# Designing a Minibinder Against Ammonia Monooxygenase

How do you hold on to a surface that mixes greasy side chains, exposed backbone and charged loops? That is the problem posed by this site on a bacterial protein annotated as ammonia monooxygenase. A binder has to cover the nonpolar patches while giving partners to the polar groups it takes away from water.

Here is the target: MAKLMEIINGKTFSHIFFCPGCQCGHGVNVKPDNQAPVWTLVGTLDNPTVQPSIRVQSGNEHGPTVCHSFITDGKIQFLSDCTHALAGQTVELPDMDD

And here is our starting binder, 94 residues long: NNYHVDLSKEPEELIEELMIIAAEIHDMVAKAVRKGRKKRIEELHEVAEEVFEEALERLEKRAKSKKAKRGLRRLEILVSAIYPMINGGSIHPQ

Predicted complex (target, then binder):
């Protein structure tokens, strides 16, 4: 079961995953020709490693939010600067089909 | 908005069309964020709500096959990825 989904012809994100900390999709880009920051994806879509870390800074009705993570061998490690409940925890990256 | 989606299509066909639209909206939002166009970001948020809210609600009721349910979940995740950017966010490697 895939943990990343490739976006065909995506110009911002080439791949999407479900972030269990933010309870929404996050994107990364691996295509150097896109006008977007570039990550490295190794492994398979079932067991991905994405490098370097992924920092999503955003906001909600309560103020600024941060989601900062490493995806390694199909697991997502949340760093302690996350503003959500999974800060400092490592969990399995959810399958896209679950 | 310029999207006029026929919600009566078969679930699998509707999901495929909406996936294309979601990716297009992602790209437009990202461009608007890069250019600091706050009004444009608000307009795109409204477009996303108009395109996706009713469509997803109807698909939840109509998607019965394994393929349609899998596609709907993937579409929901893709659409939800728009919102961090709309809230003035950034996504970057560190």
């Amino acid at each position: 079961m895939a943990k990343l989904m490739e976006i065909i012809n995506g110009k911002t994100f080439s791949h999407i995953f479900f972030c269990p900390g933010c309870q929404c999709g996050h994107g990364v880009n691996v295509k150097p020709d896109n006008q977007a920051p570039v990550w490295t994806l190794v492994g398979t879509l079932d067991n991905p490693t994405v490098q370097p870390s992924i920092r999503v800074q955003s906001g909600n009705e309560h103020g600024p939010t941060v989601c900062h993570s490493f995806i390694t061998d199909g697991k997502i490690q949340f760093l302690s600067d996350c503003t959500h409940a999974l800060a400092g925890q490592t969990v399995e990256l959810p399958d896209m089909d679950d | 908005n310029n999207y006029h989606v026929d919600l009566s299509k078969e679930p699998e066909e509707l999901i495929e069309e909406l996936m294309i639209i979601a990716a297009e909206i992602h790209d437009m939002v990202a461009k608007a964020v890069r250019k600091g166009r706050k009004k444009r970001i608000e307009e795109l948020h409204e477009v996303a709500e108009e395109v996706f809210e009713e469509a997803l609600e109807r698909l939840e009721k109509r998607a019965k096959s394994k393929k349609a349910k899998r596609g709907l979940r993937r579409l929901e995740i893709l659409v939800s990825a728009i919102y961090p950017m709309i809230n003035g966010g950034s996504i970057h490697p560190q």

The binder meets the target with its first and third helices and a short terminal strand. We compare each variant with the current lead, the best design so far, and keep a mutation only if it improves on that lead. All structures and binding outcomes here come from computational prediction, not measurement.

## 1. Aspartate 27 to asparagine

Consider aspartate 27 to asparagine, in the binder's first helix. Predicted affinity falls sharply. Asp27 hydrogen-bonds to the backbone of target Lys11 and Thr12, and to the Thr12 side chain. Asn27 bonds to the backbone of Asn9 and Lys11 instead, while binder Arg34 loses its bond to target Gln35. This rearrangement may be the cost.

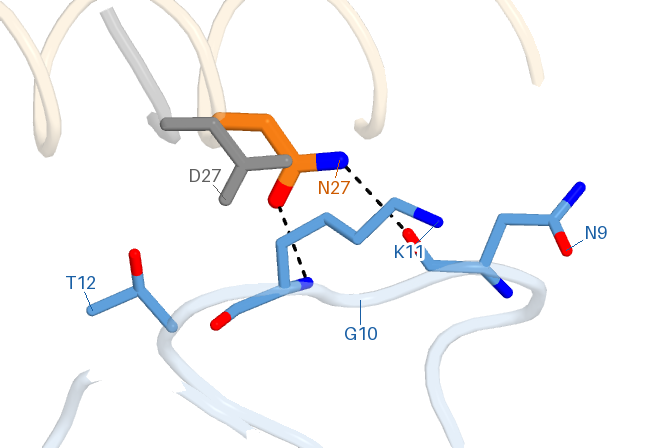
Binder aspartate 27 (old side chain, gray) to asparagine (new, orange), beside target Asn9 through Thr12 (blue). Throughout, dashed lines are the polar contacts of just the one model drawn; the description keeps to bonds found in a majority of the models.

## 2. Serine 90 to threonine

Serine 90 to threonine, in the binder's strand, leaves predicted binding as it is. Both residues pair with target Gln57 through the backbone, a bond that needs no particular side chain.

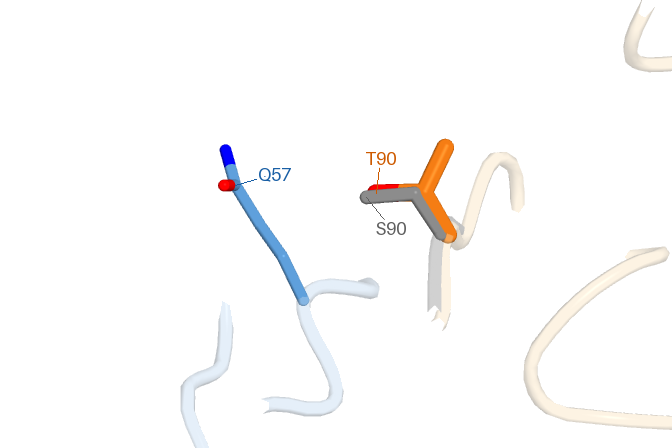
Serine 90 to threonine, with target Gln57.

## 3. Serine 80 to tyrosine

Where serine 80 in the third helix becomes tyrosine, modelled affinity plunges. Ser80 rests against target Cys24 and hydrogen-bonds to the Gly25 backbone. Tyrosine only grazes them, and the bond is gone. The ring is probably too large for so close an approach.

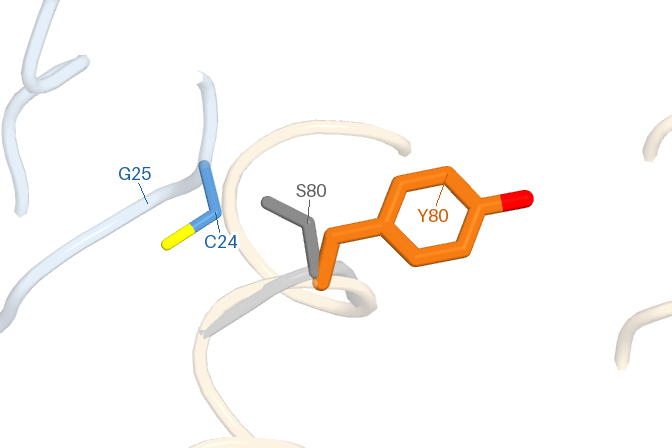
Serine 80 to tyrosine, with target Cys24 and Gly25.

## 4. Arginine 74 to glutamate

Take arginine 74 to glutamate, a charge reversal in the third helix. Predicted affinity is neither raised nor lowered. Arg74 lies against target Met5 and Met96 and forms a salt bridge with Asp97; glutamate keeps only Met5. Apparently the bridge contributes little.

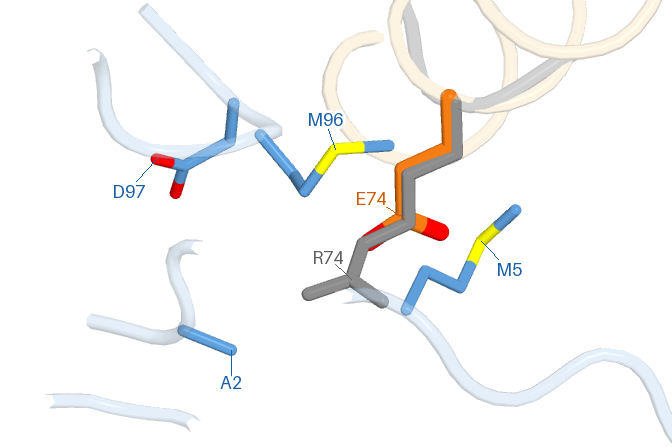
Arginine 74 to glutamate, with target Met5, Met96 and Asp97.

## 5. Histidine 26 to phenylalanine

In the binder's first helix, histidine 26 to phenylalanine leaves computed binding about level. The new ring keeps target Phe13 and also reaches Ile7 and Gly27. But binder Leu78 loses Ile7, so we may simply be trading contacts.

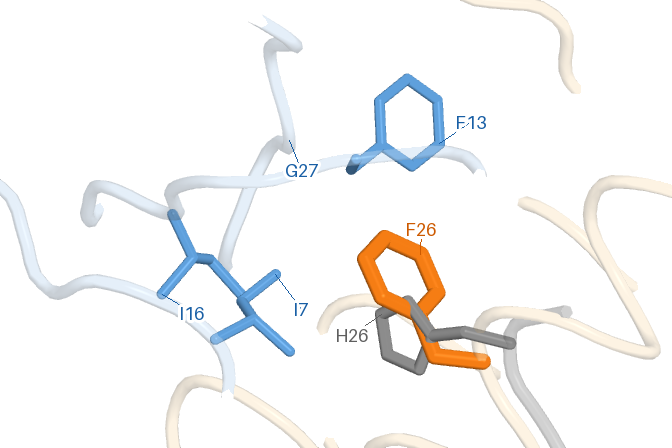
Binder histidine 26 to phenylalanine, with target Ile7, Phe13 and Gly27.

## 6. Isoleucine 77 to methionine

Where isoleucine 77 in the third helix becomes methionine, predicted affinity slips. Both residues touch target Phe18 and Met96, so the contacts don't explain the drop. Perhaps the stiffer, branched isoleucine fits this nonpolar patch with less loss of freedom.

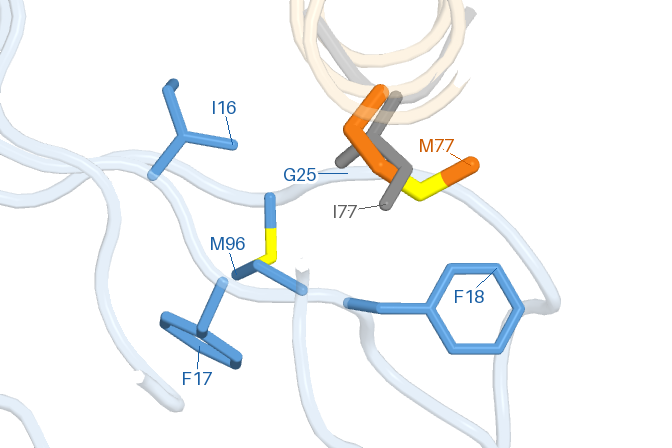
Isoleucine 77 to methionine, with target Phe18 and Met96.

## 7. Serine 90 to isoleucine

Now consider serine 90 to isoleucine. Predicted affinity rises, and this variant becomes the current lead. The backbone pairing with target Gln57 is unchanged, and binder Leu78 picks up target Met5, but nothing at position 90 itself explains the gain. Branched side chains favor strands, yet threonine is branched too and does not help, so isoleucine's nonpolar bulk may matter.

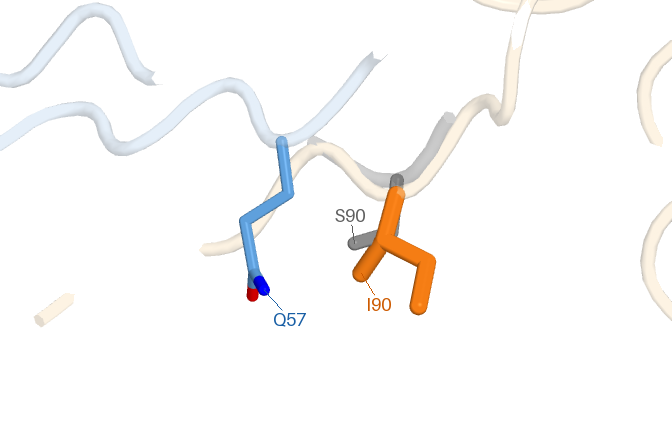
Serine 90 to isoleucine, with target Gln57.

## 8. Proline 84 to histidine

Proline 84 to histidine, in the third helix, strengthens predicted binding. Histidine keeps target Cys24 and adds target His26, though the backbone bond to Ser58 goes. Elsewhere, binder Ala23, Ala30 and Ile77 gain target Ile8, Phe13 and Ile16, respectively, while binder Leu78 loses Met5 and Ile7 and binder Asn87 loses Gly59.

The benefit could come from the new ring contact or from the helices settling differently without proline. The current lead now carries Ile90 and His84.

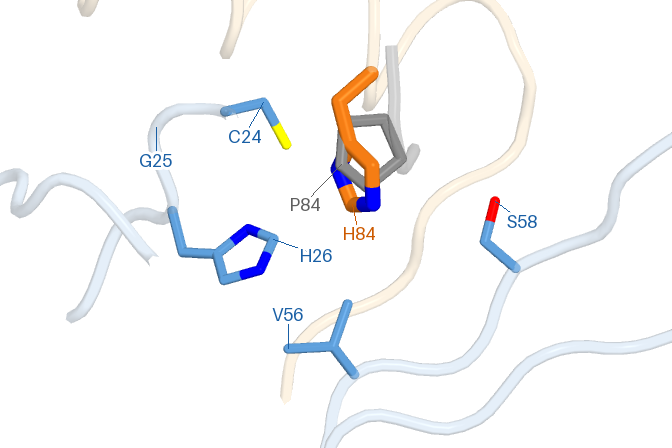
Proline 84 to histidine, with target Cys24, His26 and Ser58.

## 9. Arginine 70 to histidine

Where arginine 70 in the third helix becomes histidine, modelled affinity is preserved. Either residue leans on target Asp97 without a salt bridge, which suggests that a full positive charge is unnecessary.

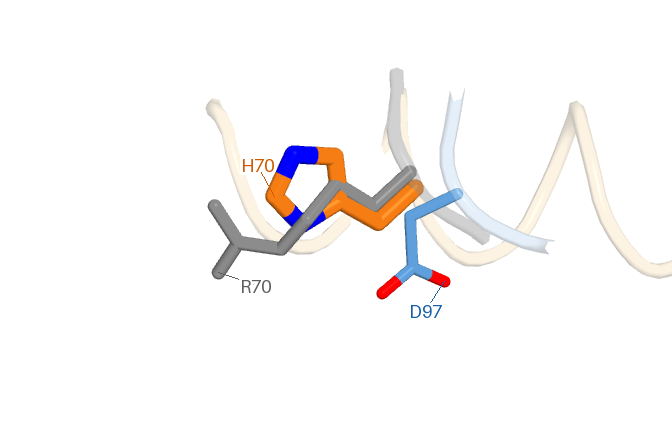
Arginine 70 to histidine, with target Asp97.

## 10. Glutamate 46 to lysine

Consider glutamate 46 to lysine, in the second helix. Predicted affinity stays about the same. Neither residue makes lasting contact with the target, so the reversed charge presumably goes unnoticed.

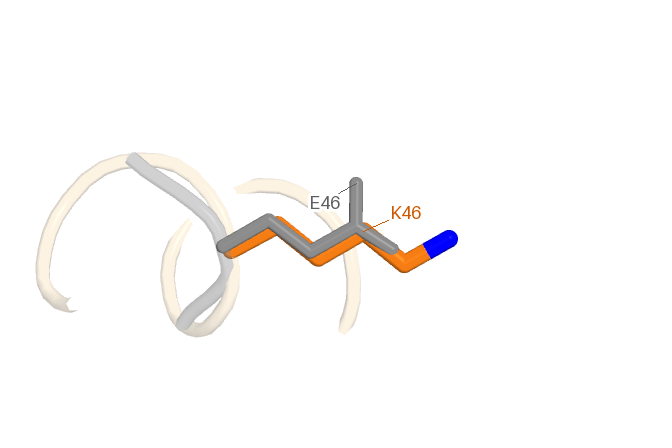
Glutamate 46 to lysine, with no target residue near enough to show.

## 11. Arginine 74 to glutamate

Arginine 74 to glutamate, now alongside Ile90 and His84, leaves predicted binding where it was. This time glutamate keeps both target Met5 and Met96. It also sits near the like-charged Asp97, and even replacing the salt bridge with this repulsion carries no evident penalty.

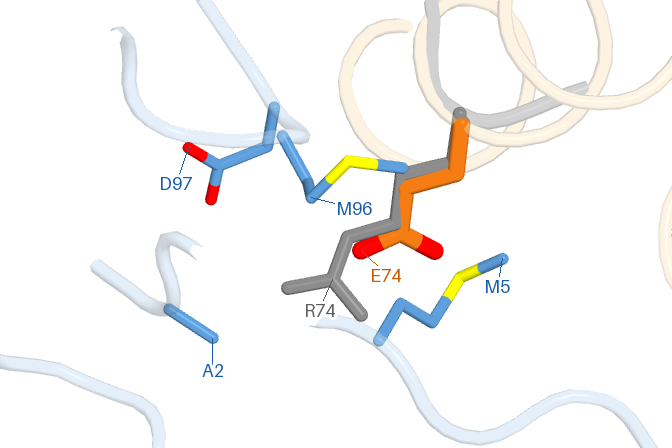
Arginine 74 to glutamate in the current lead, with target Met5, Met96 and Asp97.

## 12. Arginine 70 to tyrosine

Where arginine 70 becomes tyrosine, computed affinity holds. The ring rests against target Asp97 as arginine does, so a neutral aromatic seems to serve equally well.

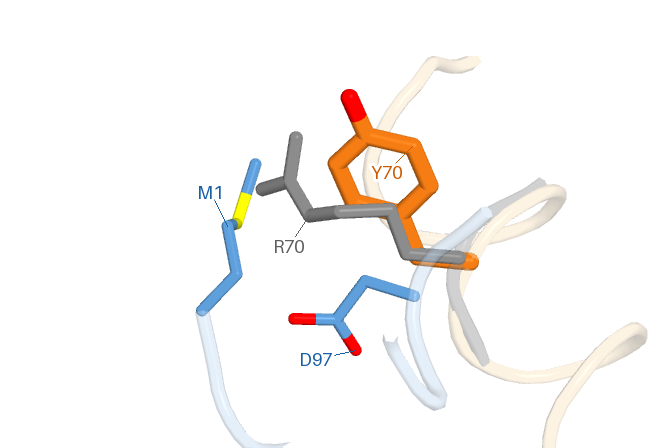
Arginine 70 to tyrosine, with target Met1 and Asp97.

## 13. Glycine 88 to leucine

Take glycine 88 to leucine, in the loop before the binder's strand. Predicted affinity is lowered. Both residues only brush target Gln57 and Ser58, and binder Asn87 actually gains a backbone bond to Ser58. The contacts offer no explanation, but the turn may need a backbone shape that glycine adopts more easily.

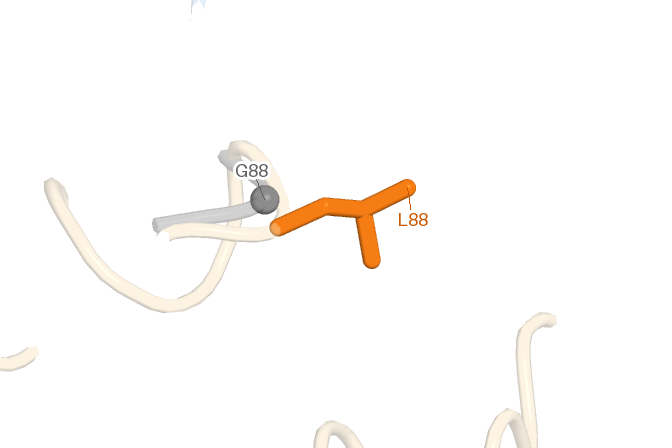
Glycine 88 to leucine, with no target residue near enough to show.

## 14. Arginine 70 to glutamine

Arginine 70 to glutamine leaves expected binding much as it is. Glutamine also touches target Asp97. Like histidine and tyrosine before it, it suggests that this contact has little chemical preference.

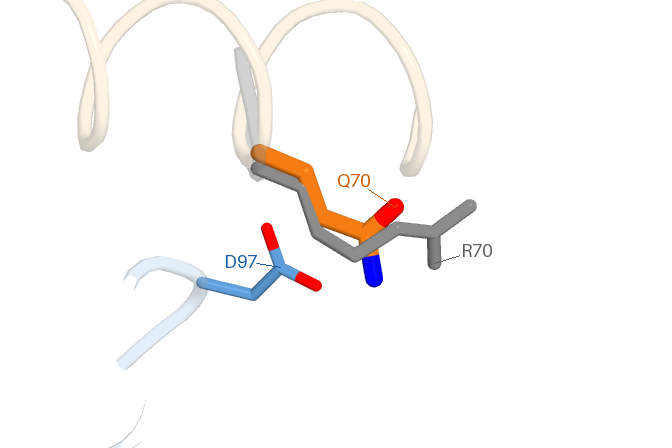
Arginine 70 to glutamine, with target Asp97.

## 15. Histidine 92 to tyrosine

Where histidine 92 in the strand becomes tyrosine, predicted affinity is maintained. His92 pairs with the backbone of target Arg55, lies along its side chain and hydrogen-bonds to Gln57. Tyrosine keeps all this, adding a hydrogen bond to Arg55 and packing against Gln57. The additions may do little more than replace water.

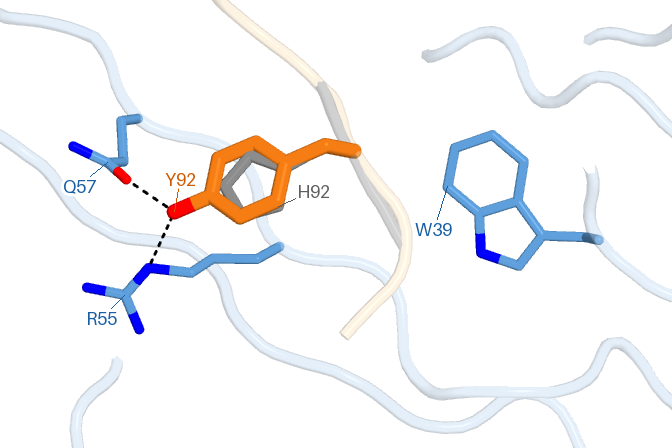
Histidine 92 to tyrosine, with target Trp39, Arg55 and Gln57.

## 16. Aspartate 27 to leucine

Consider aspartate 27 to leucine. Predicted affinity hardly moves. Leucine still lies against target Lys11 but gives up the hydrogen bonds to the Lys11 and Thr12 backbone. So, in this lead at least, neither those bonds nor the charge looks essential. Asparagine's penalty may reflect its shifted bonding, or the earlier design in which it appears.

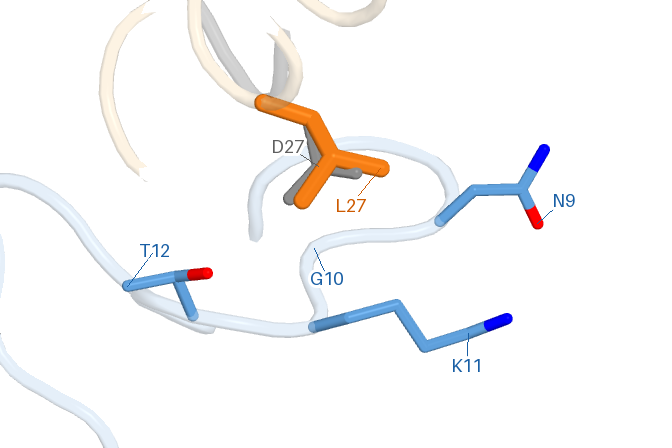
Aspartate 27 to leucine, with target Asn9 through Thr12.

## 17. Arginine 34 to tryptophan

Arginine 34 to tryptophan, in the first helix, makes no real difference to modelled binding. Arginine touches target Thr12; tryptophan also spreads over Phe13, Gln35, Ala36 and Pro37. Meanwhile binder Ala23 loses target Ile8 and binder Met85 loses Phe13, possibly cancelling the gain.

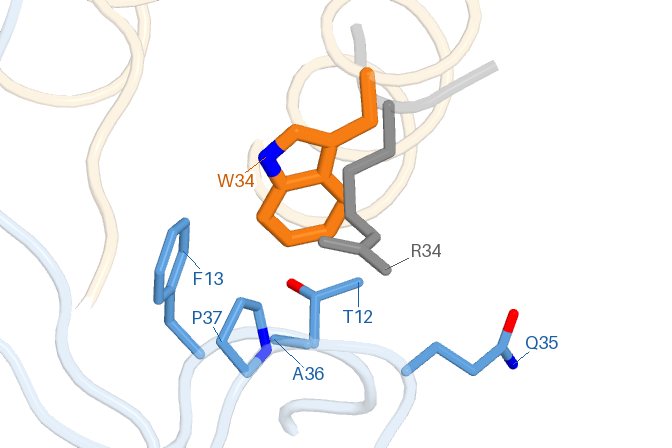
Arginine 34 to tryptophan, with target Thr12, Phe13 and Gln35 through Pro37.

## 18. Leucine 78 to phenylalanine

Where leucine 78 in the third helix becomes phenylalanine, predicted affinity is preserved. The ring keeps target Ile16 and extends to Met5 and Ile7. However, binder Ile77 loses Ile16 and binder Ala23 loses Ile8. The larger side chain seems to redistribute the packing without improving it.

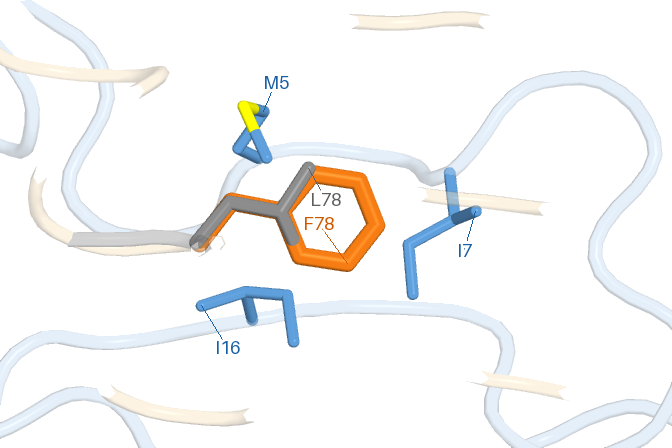
Leucine 78 to phenylalanine, with target Met5, Ile7 and Ile16.

## 19. Histidine 26 to methionine

Consider binder histidine 26 to methionine. Computed affinity is about unchanged. Methionine covers target Phe13 as histidine does, so a ring appears optional. Binder Leu78 regains target Ile7, while binder Ala23 and Ala30 lose Ile8 and Phe13.

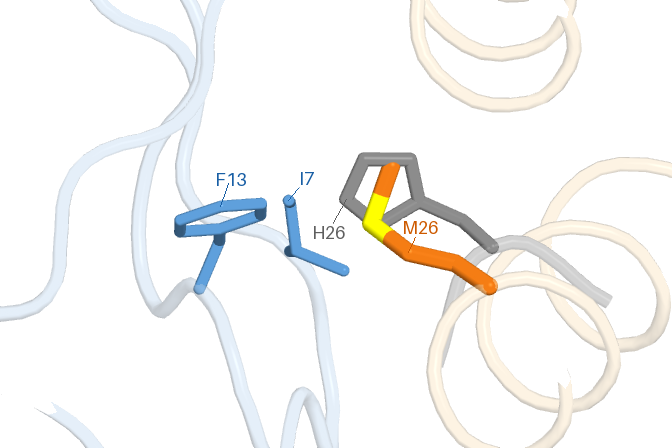
Binder histidine 26 to methionine, with target Ile7 and Phe13.

## What this target wants

The best design carries just serine 90 to isoleucine and proline 84 to histidine. It is predicted to bind far better than the start, and its modelled interface is a confident one.

Here is its sequence: NNYHVDLSKEPEELIEELMIIAAEIHDMVAKAVRKGRKKRIEELHEVAEEVFEEALERLEKRAKSKKAKRGLRRLEILVSAIYHMINGGIIHPQ

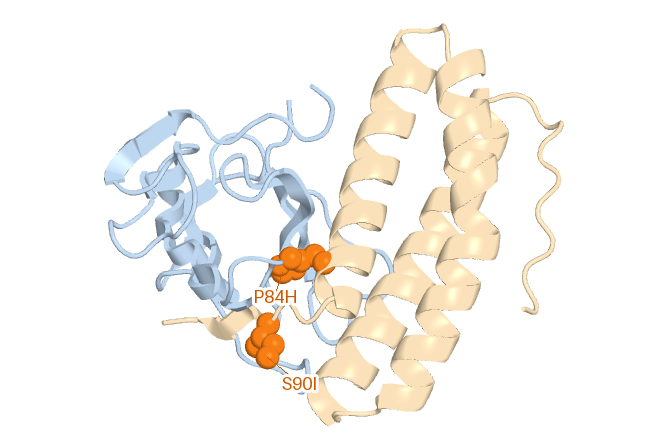
The final complex, with the target pale blue, the binder pale orange and the mutated side chains as orange spheres.

The predictions favor a binder strand that pairs with the backbone of target Ser53, Arg55 and Gln57, with isoleucine at binder position 90. Binder Ile91 and Pro93 supply nonpolar cover around target Trp39, although no variant tests them. Glycine is preferred to leucine at 88.

On the third helix, they favor branched Ile77 against target Phe18 and Met96, small, hydrogen-bonding Ser80 at Cys24 and Gly25, and His84 against target Cys24 and His26. Methionine at 77 and especially tyrosine at 80 are choices to avoid.

On the first helix, position 26 covers target Phe13 about equally well with histidine, phenylalanine or methionine. Position 27 accepts aspartate or leucine beside target Lys11, but asparagine is strongly disfavored in the starting design. Finally, the predictions show little need for positive charge at binder 70 or 74, and no reward for larger rings at 34, 78 or 92, even when they touch more of the target.